Nanobody design against a DUF86 domain-containing protein

The target, a DUF86 domain-containing protein: MKKDDTVYLRHILDAIAQIELYLQGVSREHFLRTKLLQDGVVRQLEIIGEASRNLSDELRQRHPEVPWSQIISLRNRVIHAYFNVSVEIVWEIAQNDLPVLRSQIKSILTELAGS

The starting nanobody, numbered sequentially rather than by an antibody scheme: QVQLQESGGGLVQAGGSLRLSCAKSGRNVTLRVMGWFRQAPGKEREFVAAIYGDYGVTNYADSVKGRFTILRDKGMNTAYLQMNSLEPEDTAVYYCAANLFVIGGLGEPDFWGQGTQVTVSS

All structures and binding outcomes described here were computed, not measured.

Step 1. With G to D at position 53, in CDR2, the nanobody was predicted to bind worse than the starting design. G53 had only grazed target E92 and N96, and the aspartate merely grazed E92. Binder D54 gained a hydrogen bond to N96 but lost its backbone bond to E92, while binder R32 lost its bond to N96. Another negative charge near E92 may have unsettled the loop. The starting design remained the incumbent.

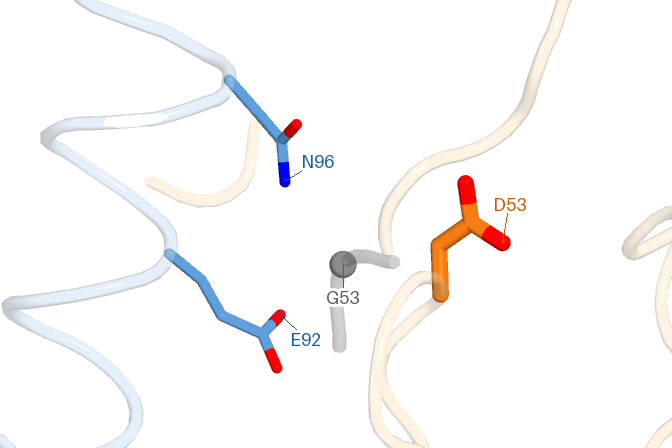
G to D at position 53 beside target E92 and N96, with the old side chain in gray, the new one in orange and target residues in blue. These views use one predicted model apiece and draw its polar contacts as dashes; some don't hold up in repeat predictions, and the text doesn't count them.

Step 2. R to K at position 32 in CDR1, together with F to L at position 101 in CDR3, was predicted to make binding far worse. R32 had hydrogen-bonded to target N96, and the F101 ring had rested against target P67, D97 and V100. The variant could not be placed reliably on the target, so neither mutation could be singled out. Both were dropped.

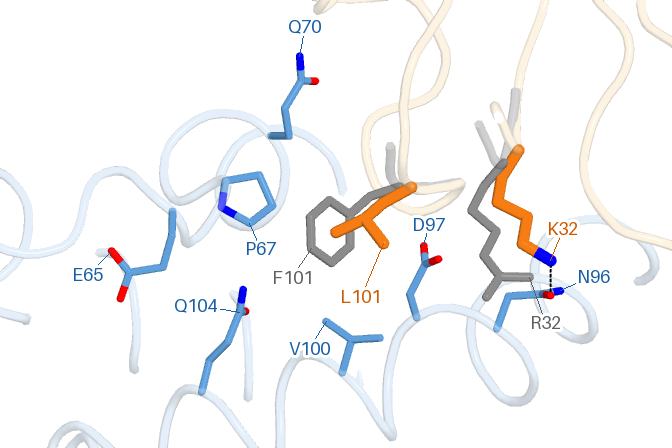
R to K at position 32 and F to L at position 101, with target residues including P67, N96, D97 and V100.

Step 3. The variant with D to T at position 54 was predicted to bind better and became the incumbent. Threonine kept the backbone hydrogen bond to target E92 and added backbone and side-chain bonding to target N96. A neutral hydroxyl probably suited this acidic neighborhood better than a carboxylate. The gain came despite lost hydrogen bonds from binder R32 to N96 and from binder E108 to target S69.

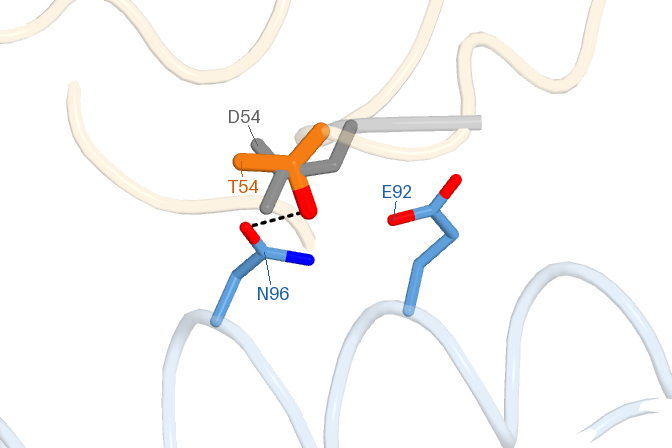
D to T at position 54, with target E92 and N96.

Step 4. Y to R at position 52 and G to A at position 56 gave a design predicted to bind worse than the incumbent. Arginine lay against target I89 as tyrosine had, but alanine lost the backbone hydrogen bond that G56 had made to target E92. Binder T54 also lost its backbone bond to N96. The turn may have needed glycine's flexibility, though a charge beside hydrophobic I89 could also have hurt. Neither mutation was kept.

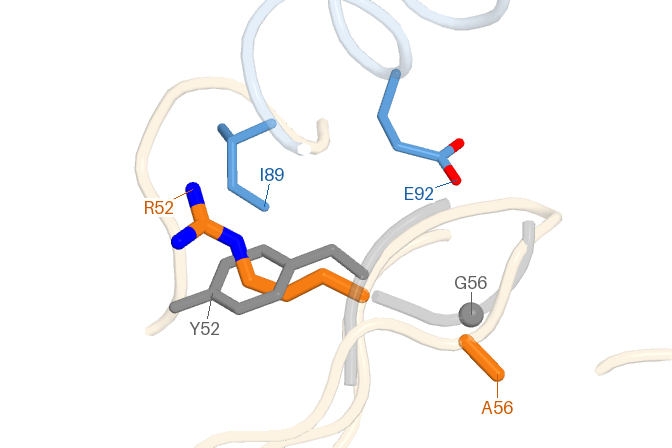
Y to R at position 52 and G to A at position 56, with target I89 and E92.

Step 5. After G to H at position 104, predicted binding was about the same. The CDR3 glycine had been only loosely in touch with target Q70 and R77, whereas histidine packed against Q70 and hydrogen-bonded to it. There was evidently room for a side chain, but the added contact brought no clear benefit, and G104 stayed.

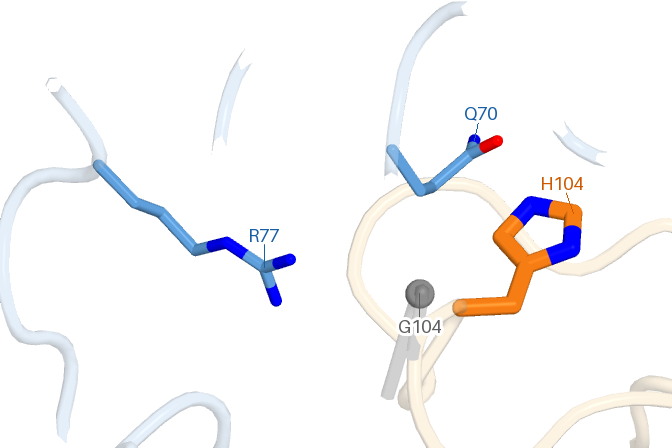
G to H at position 104, with target Q70 and R77.

Step 6. A design combining R to S at position 32 with F to Y at position 101 was predicted to bind far worse. The short serine no longer reached target N96. Tyrosine preserved the ring's contacts with target P67, D97 and V100 and added a hydrogen bond to Q104, while binder G56 lost its bond to E92. The contacts made position 32 the more obvious suspect, but a cost from the new hydroxyl could not be excluded. The incumbent stood.

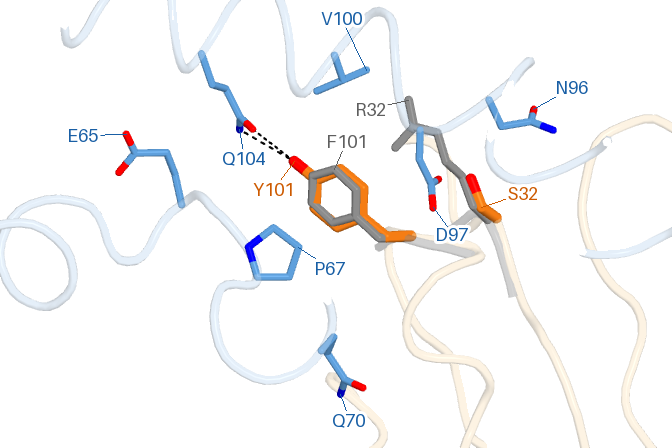
R to S at position 32 and F to Y at position 101, with target residues including P67, N96, V100 and Q104.

Step 7. With N to Y at position 99, the nanobody was predicted to bind worse. The asparagine had brushed target Q70, and tyrosine found no stable contact. The losses appeared in CDR2, where binder T54 and G56 gave up backbone bonds to target N96 and E92, and V57 came away from E92. This suggested that bulk at the base of CDR3 shifted how the whole binder sat. N99 was retained.

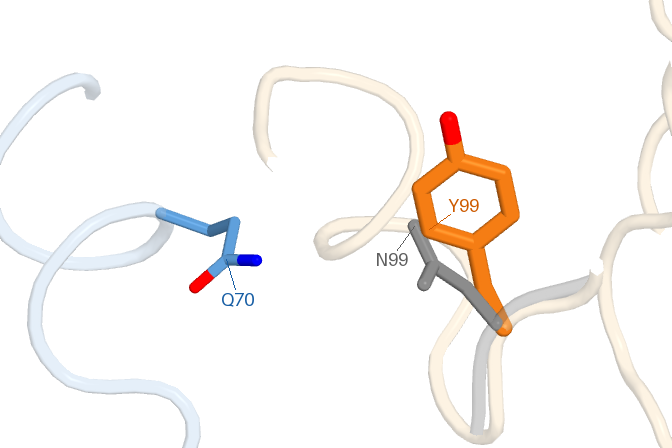
N to Y at position 99, with target Q70.

Step 8. I to L at position 103 and G to D at position 107 were together predicted to improve binding, giving a new incumbent. Leucine lost touch with target L74 but stayed against Q70, I71, I93 and D97, and its backbone bonded to R77 as well as D97. Where glycine had made no lasting contact, D107 formed a salt bridge with target R77. In CDR2, binder Y55 traded packing on W91 and E92 for a hydrogen bond to target R28. The charge pair was a plausible source of the gain, but neither mutation was tested alone.

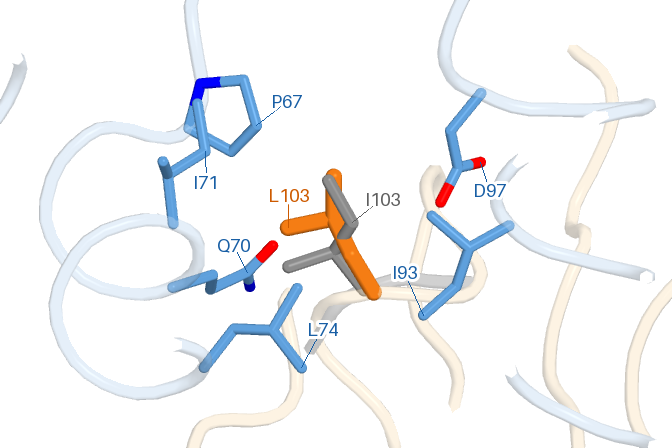
I to L at position 103, with target residues including Q70, I71, L74, I93 and D97.

Step 9. The variant carrying V to R at position 102 and E to Y at position 108 was predicted to bind far worse and was discarded. V102 had nestled against target E92, I93, N96 and D97, with a backbone bond to D97, and E108 had hydrogen-bonded to target S69 and Q70. No trustworthy binding pose emerged. Arginine may have been too large for the valine's site despite the nearby acids, although the tyrosine could have contributed.

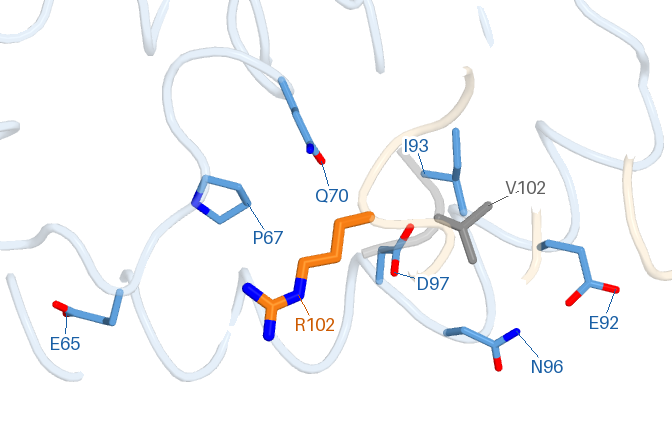
V to R at position 102, with target residues including E92, I93, N96 and D97.

Step 10. On its own, L to K at position 103 was predicted to make binding far worse. Leucine had covered the hydrophobic target residues I71 and I93, and with lysine the binding pose became uncertain. The likely reason was the cost of burying a positive charge on that greasy patch, close to target R77. L103 stayed.

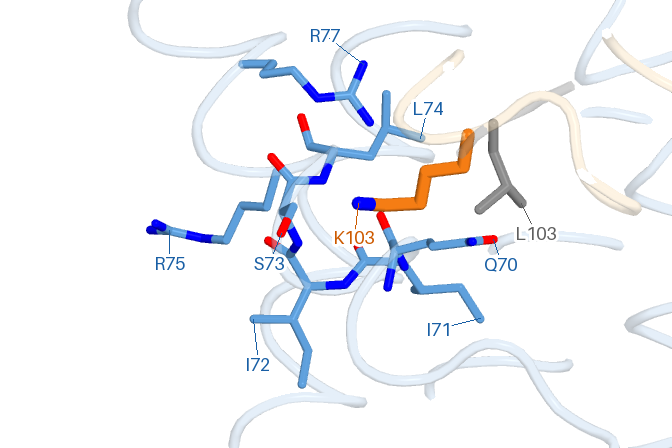
L to K at position 103, laid onto the earlier design's pose, with target residues including Q70, I71, L74 and R77.

Step 11. With N to S at position 99 and F to G at position 101, the design was predicted to bind far worse. Serine lost the hydrogen bond that N99 made to target Q70 in this incumbent. Glycine gave up the ring's packing on target P67 and V100 and only skimmed D97, and several CDR2 contacts also disappeared. Removing so much nonpolar surface was probably costly, though the effects could not be separated. Neither mutation was carried forward.

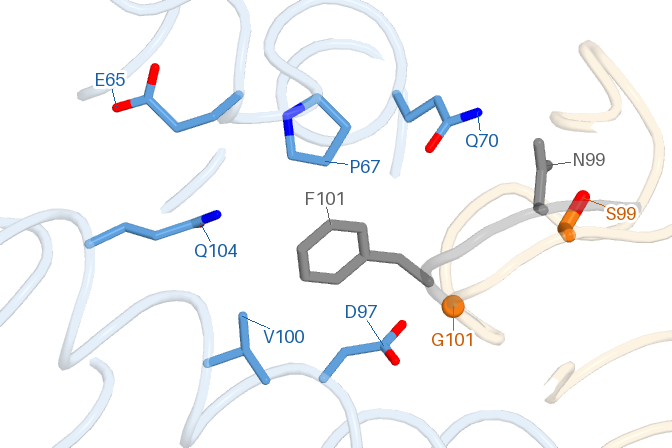
N to S at position 99 and F to G at position 101, with target residues including P67, Q70, D97 and V100.

Step 12. Y to V at position 52 left predicted binding essentially unchanged. Valine packed against target I89 just as tyrosine had, suggesting that a small nonpolar side chain was enough and that the ring and hydroxyl added little. The incumbent kept Y52.

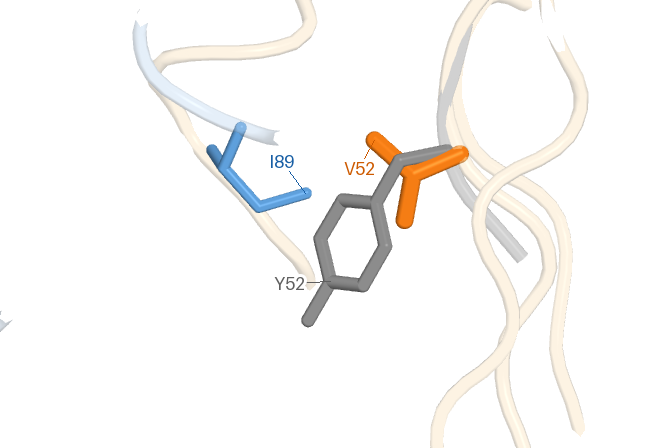
Y to V at position 52, with target I89.

Step 13. The nanobody with R to Q at position 32 and Y to N at position 55 was predicted to bind better and took over as the incumbent. R32 had by then only marginal contact with the target, whereas glutamine settled against N96. Asparagine lost tyrosine's hydrogen bond to target R28 but still packed there. It also packed against target E92 and added a side-chain hydrogen bond to the existing backbone one. Both amides seemed suited to this polar surface, and the credit belonged to the pair.

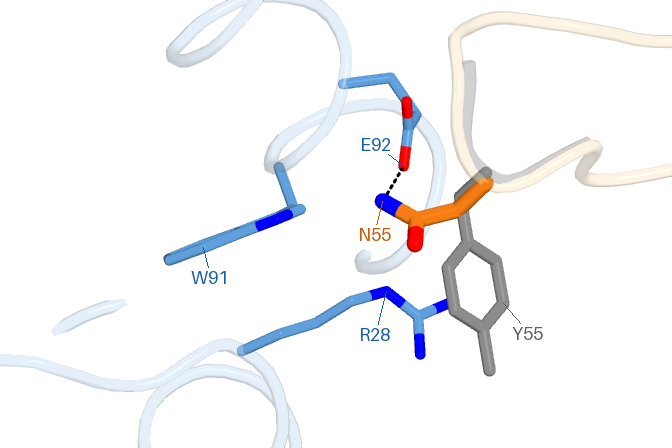
Y to N at position 55, with target R28, W91 and E92.

Step 14. N to S at position 55, along with V to I at position 57, was predicted to weaken binding. Serine still hydrogen-bonded to target E92 but lost the backbone bond and the packing against R28 and E92. Isoleucine touched the same target residues as valine: E88, I89 and E92. The contacts therefore pointed to serine being too small, without proving it. Both mutations were set aside.

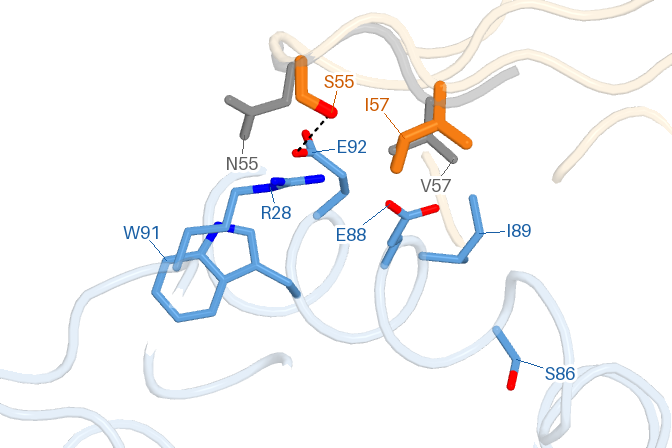
N to S at position 55 and V to I at position 57, with target residues including R28, E88, I89 and E92.

Step 15. T to E at position 54 and N to Y at position 55 produced a design predicted to bind far worse. Both positions kept their backbone bonds to target E92. The restored tyrosine picked up target W91 but lacked asparagine's side-chain bond to E92, and binder G56 regained its backbone bond. These modest shifts did not explain so large a drop. Repulsion between E54 and target E92 was plausible and agreed with step 3. The incumbent was unchanged.

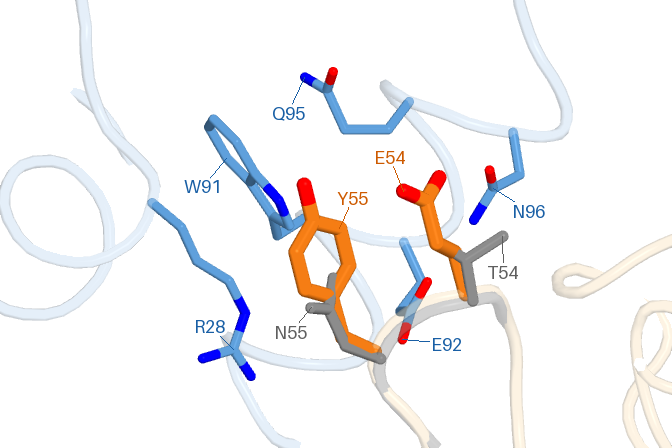
T to E at position 54 and N to Y at position 55, with target residues including R28, W91, E92 and N96.

Step 16. With F to K at position 101 and L to I at position 103, the variant was predicted to bind worse. Lysine touched target P67 but no longer D97 or V100. Isoleucine packed much as leucine had but lacked the backbone bond to target R77, and binder E108 lost its backbone bond to Q70. Since isoleucine had been tolerated earlier, the missing ring seemed the likelier cause, though either could have contributed. Neither mutation was kept.

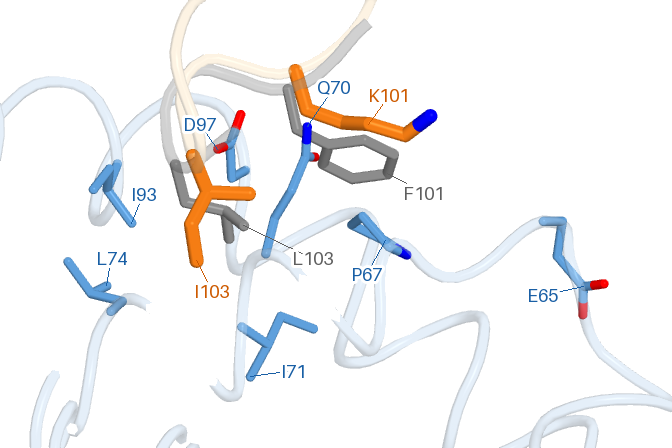
F to K at position 101 and L to I at position 103, with target residues including P67, I71, I93 and D97.

Step 17. The pairing of F to R at position 101 with D to E at position 107 was predicted to bind worse. Arginine packed against target P67 and D97 and hydrogen-bonded to the backbone of E65, but left V100 uncovered. Glutamate preserved the salt bridge with target R77 and also reached F83. With the charge pair intact, the result suggested that a new polar bond could not replace the phenyl ring's fit. The incumbent held.

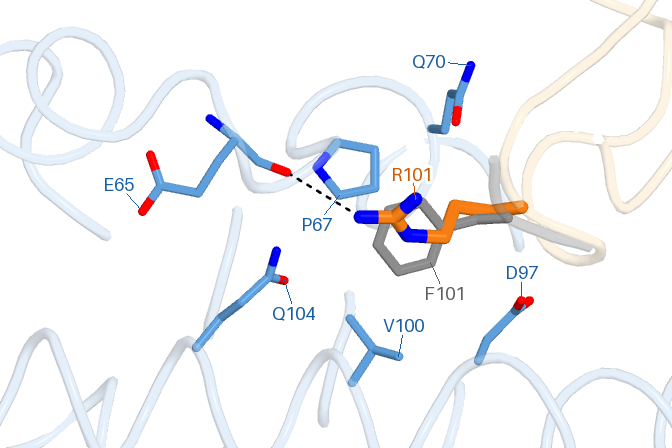
F to R at position 101, with target residues including E65, P67, D97 and V100.

Step 18. The variant with N to W at position 99 was predicted to bind far worse and was dropped. N99 had only lightly touched target Q70, yet with tryptophan no dependable pose was found. Taken with step 7, this suggested that the position had little room and mattered for the shape of CDR3.

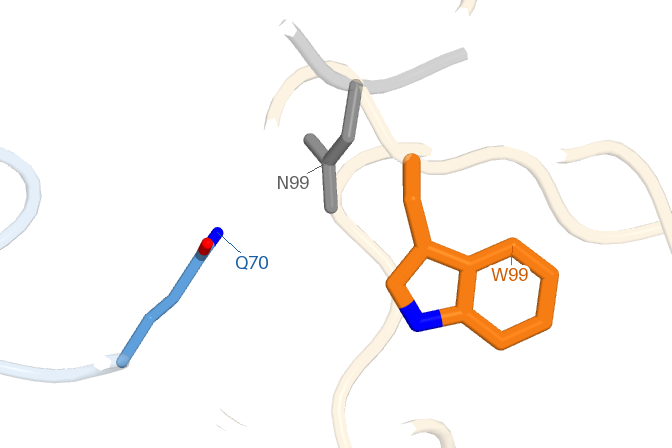
N to W at position 99, with target Q70.

Step 19. With N to R at position 55 and F to G at position 101, the design was predicted to bind far worse. N55 had been wedged against target R28 and E92, and F101 against P67, D97 and V100. The variant had no reliable pose. Arginine might have been repelled by R28, but glycine at 101 had already accompanied a large drop in step 11, so the blame was unresolved. Both mutations were rejected.

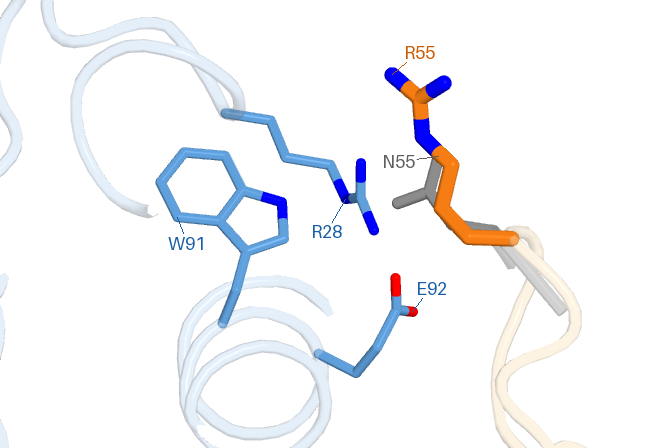
N to R at position 55, with target R28, W91 and E92.

The best design overall was the incumbent from step 13, carrying Q32, T54, N55, L103 and D107. It was predicted to bind far better than the starting nanobody, with a confidently modelled interface.

Its sequence: QVQLQESGGGLVQAGGSLRLSCAKSGRNVTLQVMGWFRQAPGKEREFVAAIYGTNGVTNYADSVKGRFTILRDKGMNTAYLQMNSLEPEDTAVYYCAANLFVLGGLDEPDFWGQGTQVTVSS

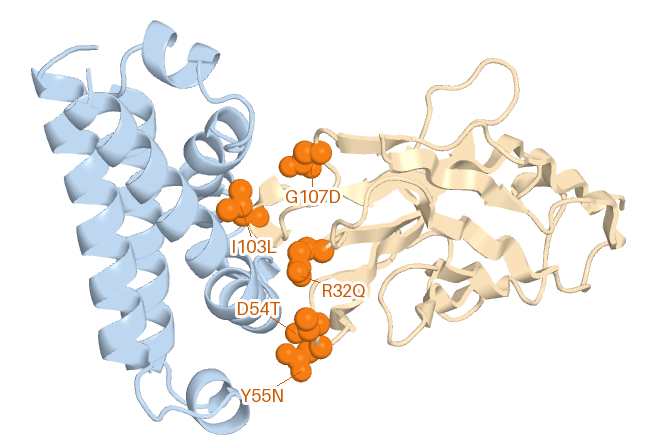
The whole final complex, with the target in pale blue, the binder in pale orange and the side chains that differ from the start as orange spheres.

The predictions favored a hydrophobic CDR3 core set against a mostly helical target surface. Binder F101 covered target P67 and V100, V102 sat against I93, and L103 covered I71 and I93, while the backbone at 102 and 103 bonded to D97. Every design that replaced F101 was predicted to bind worse, though each carried another mutation too. At the edge of this core, the favored design paired an acid at binder position 107 with target R77.

Around target E92 and N96, the predictions favored neutral polar side chains: threonine at binder position 54, and glutamine at 32 together with asparagine at 55. The CDR2 backbone bonded to E92, and binder Y52 and V57 covered target I89, with valine serving about as well at 52.

The predictions argued against acids at binder positions 53 and 54, large aromatics at 99, lysine at 103 and, less conclusively, arginine at 102 or very small side chains at 32, 55 and 101. An extra hydrogen bond was not by itself enough to improve predicted binding. The designs that advanced kept the hydrophobic core intact and matched the polar groups around it.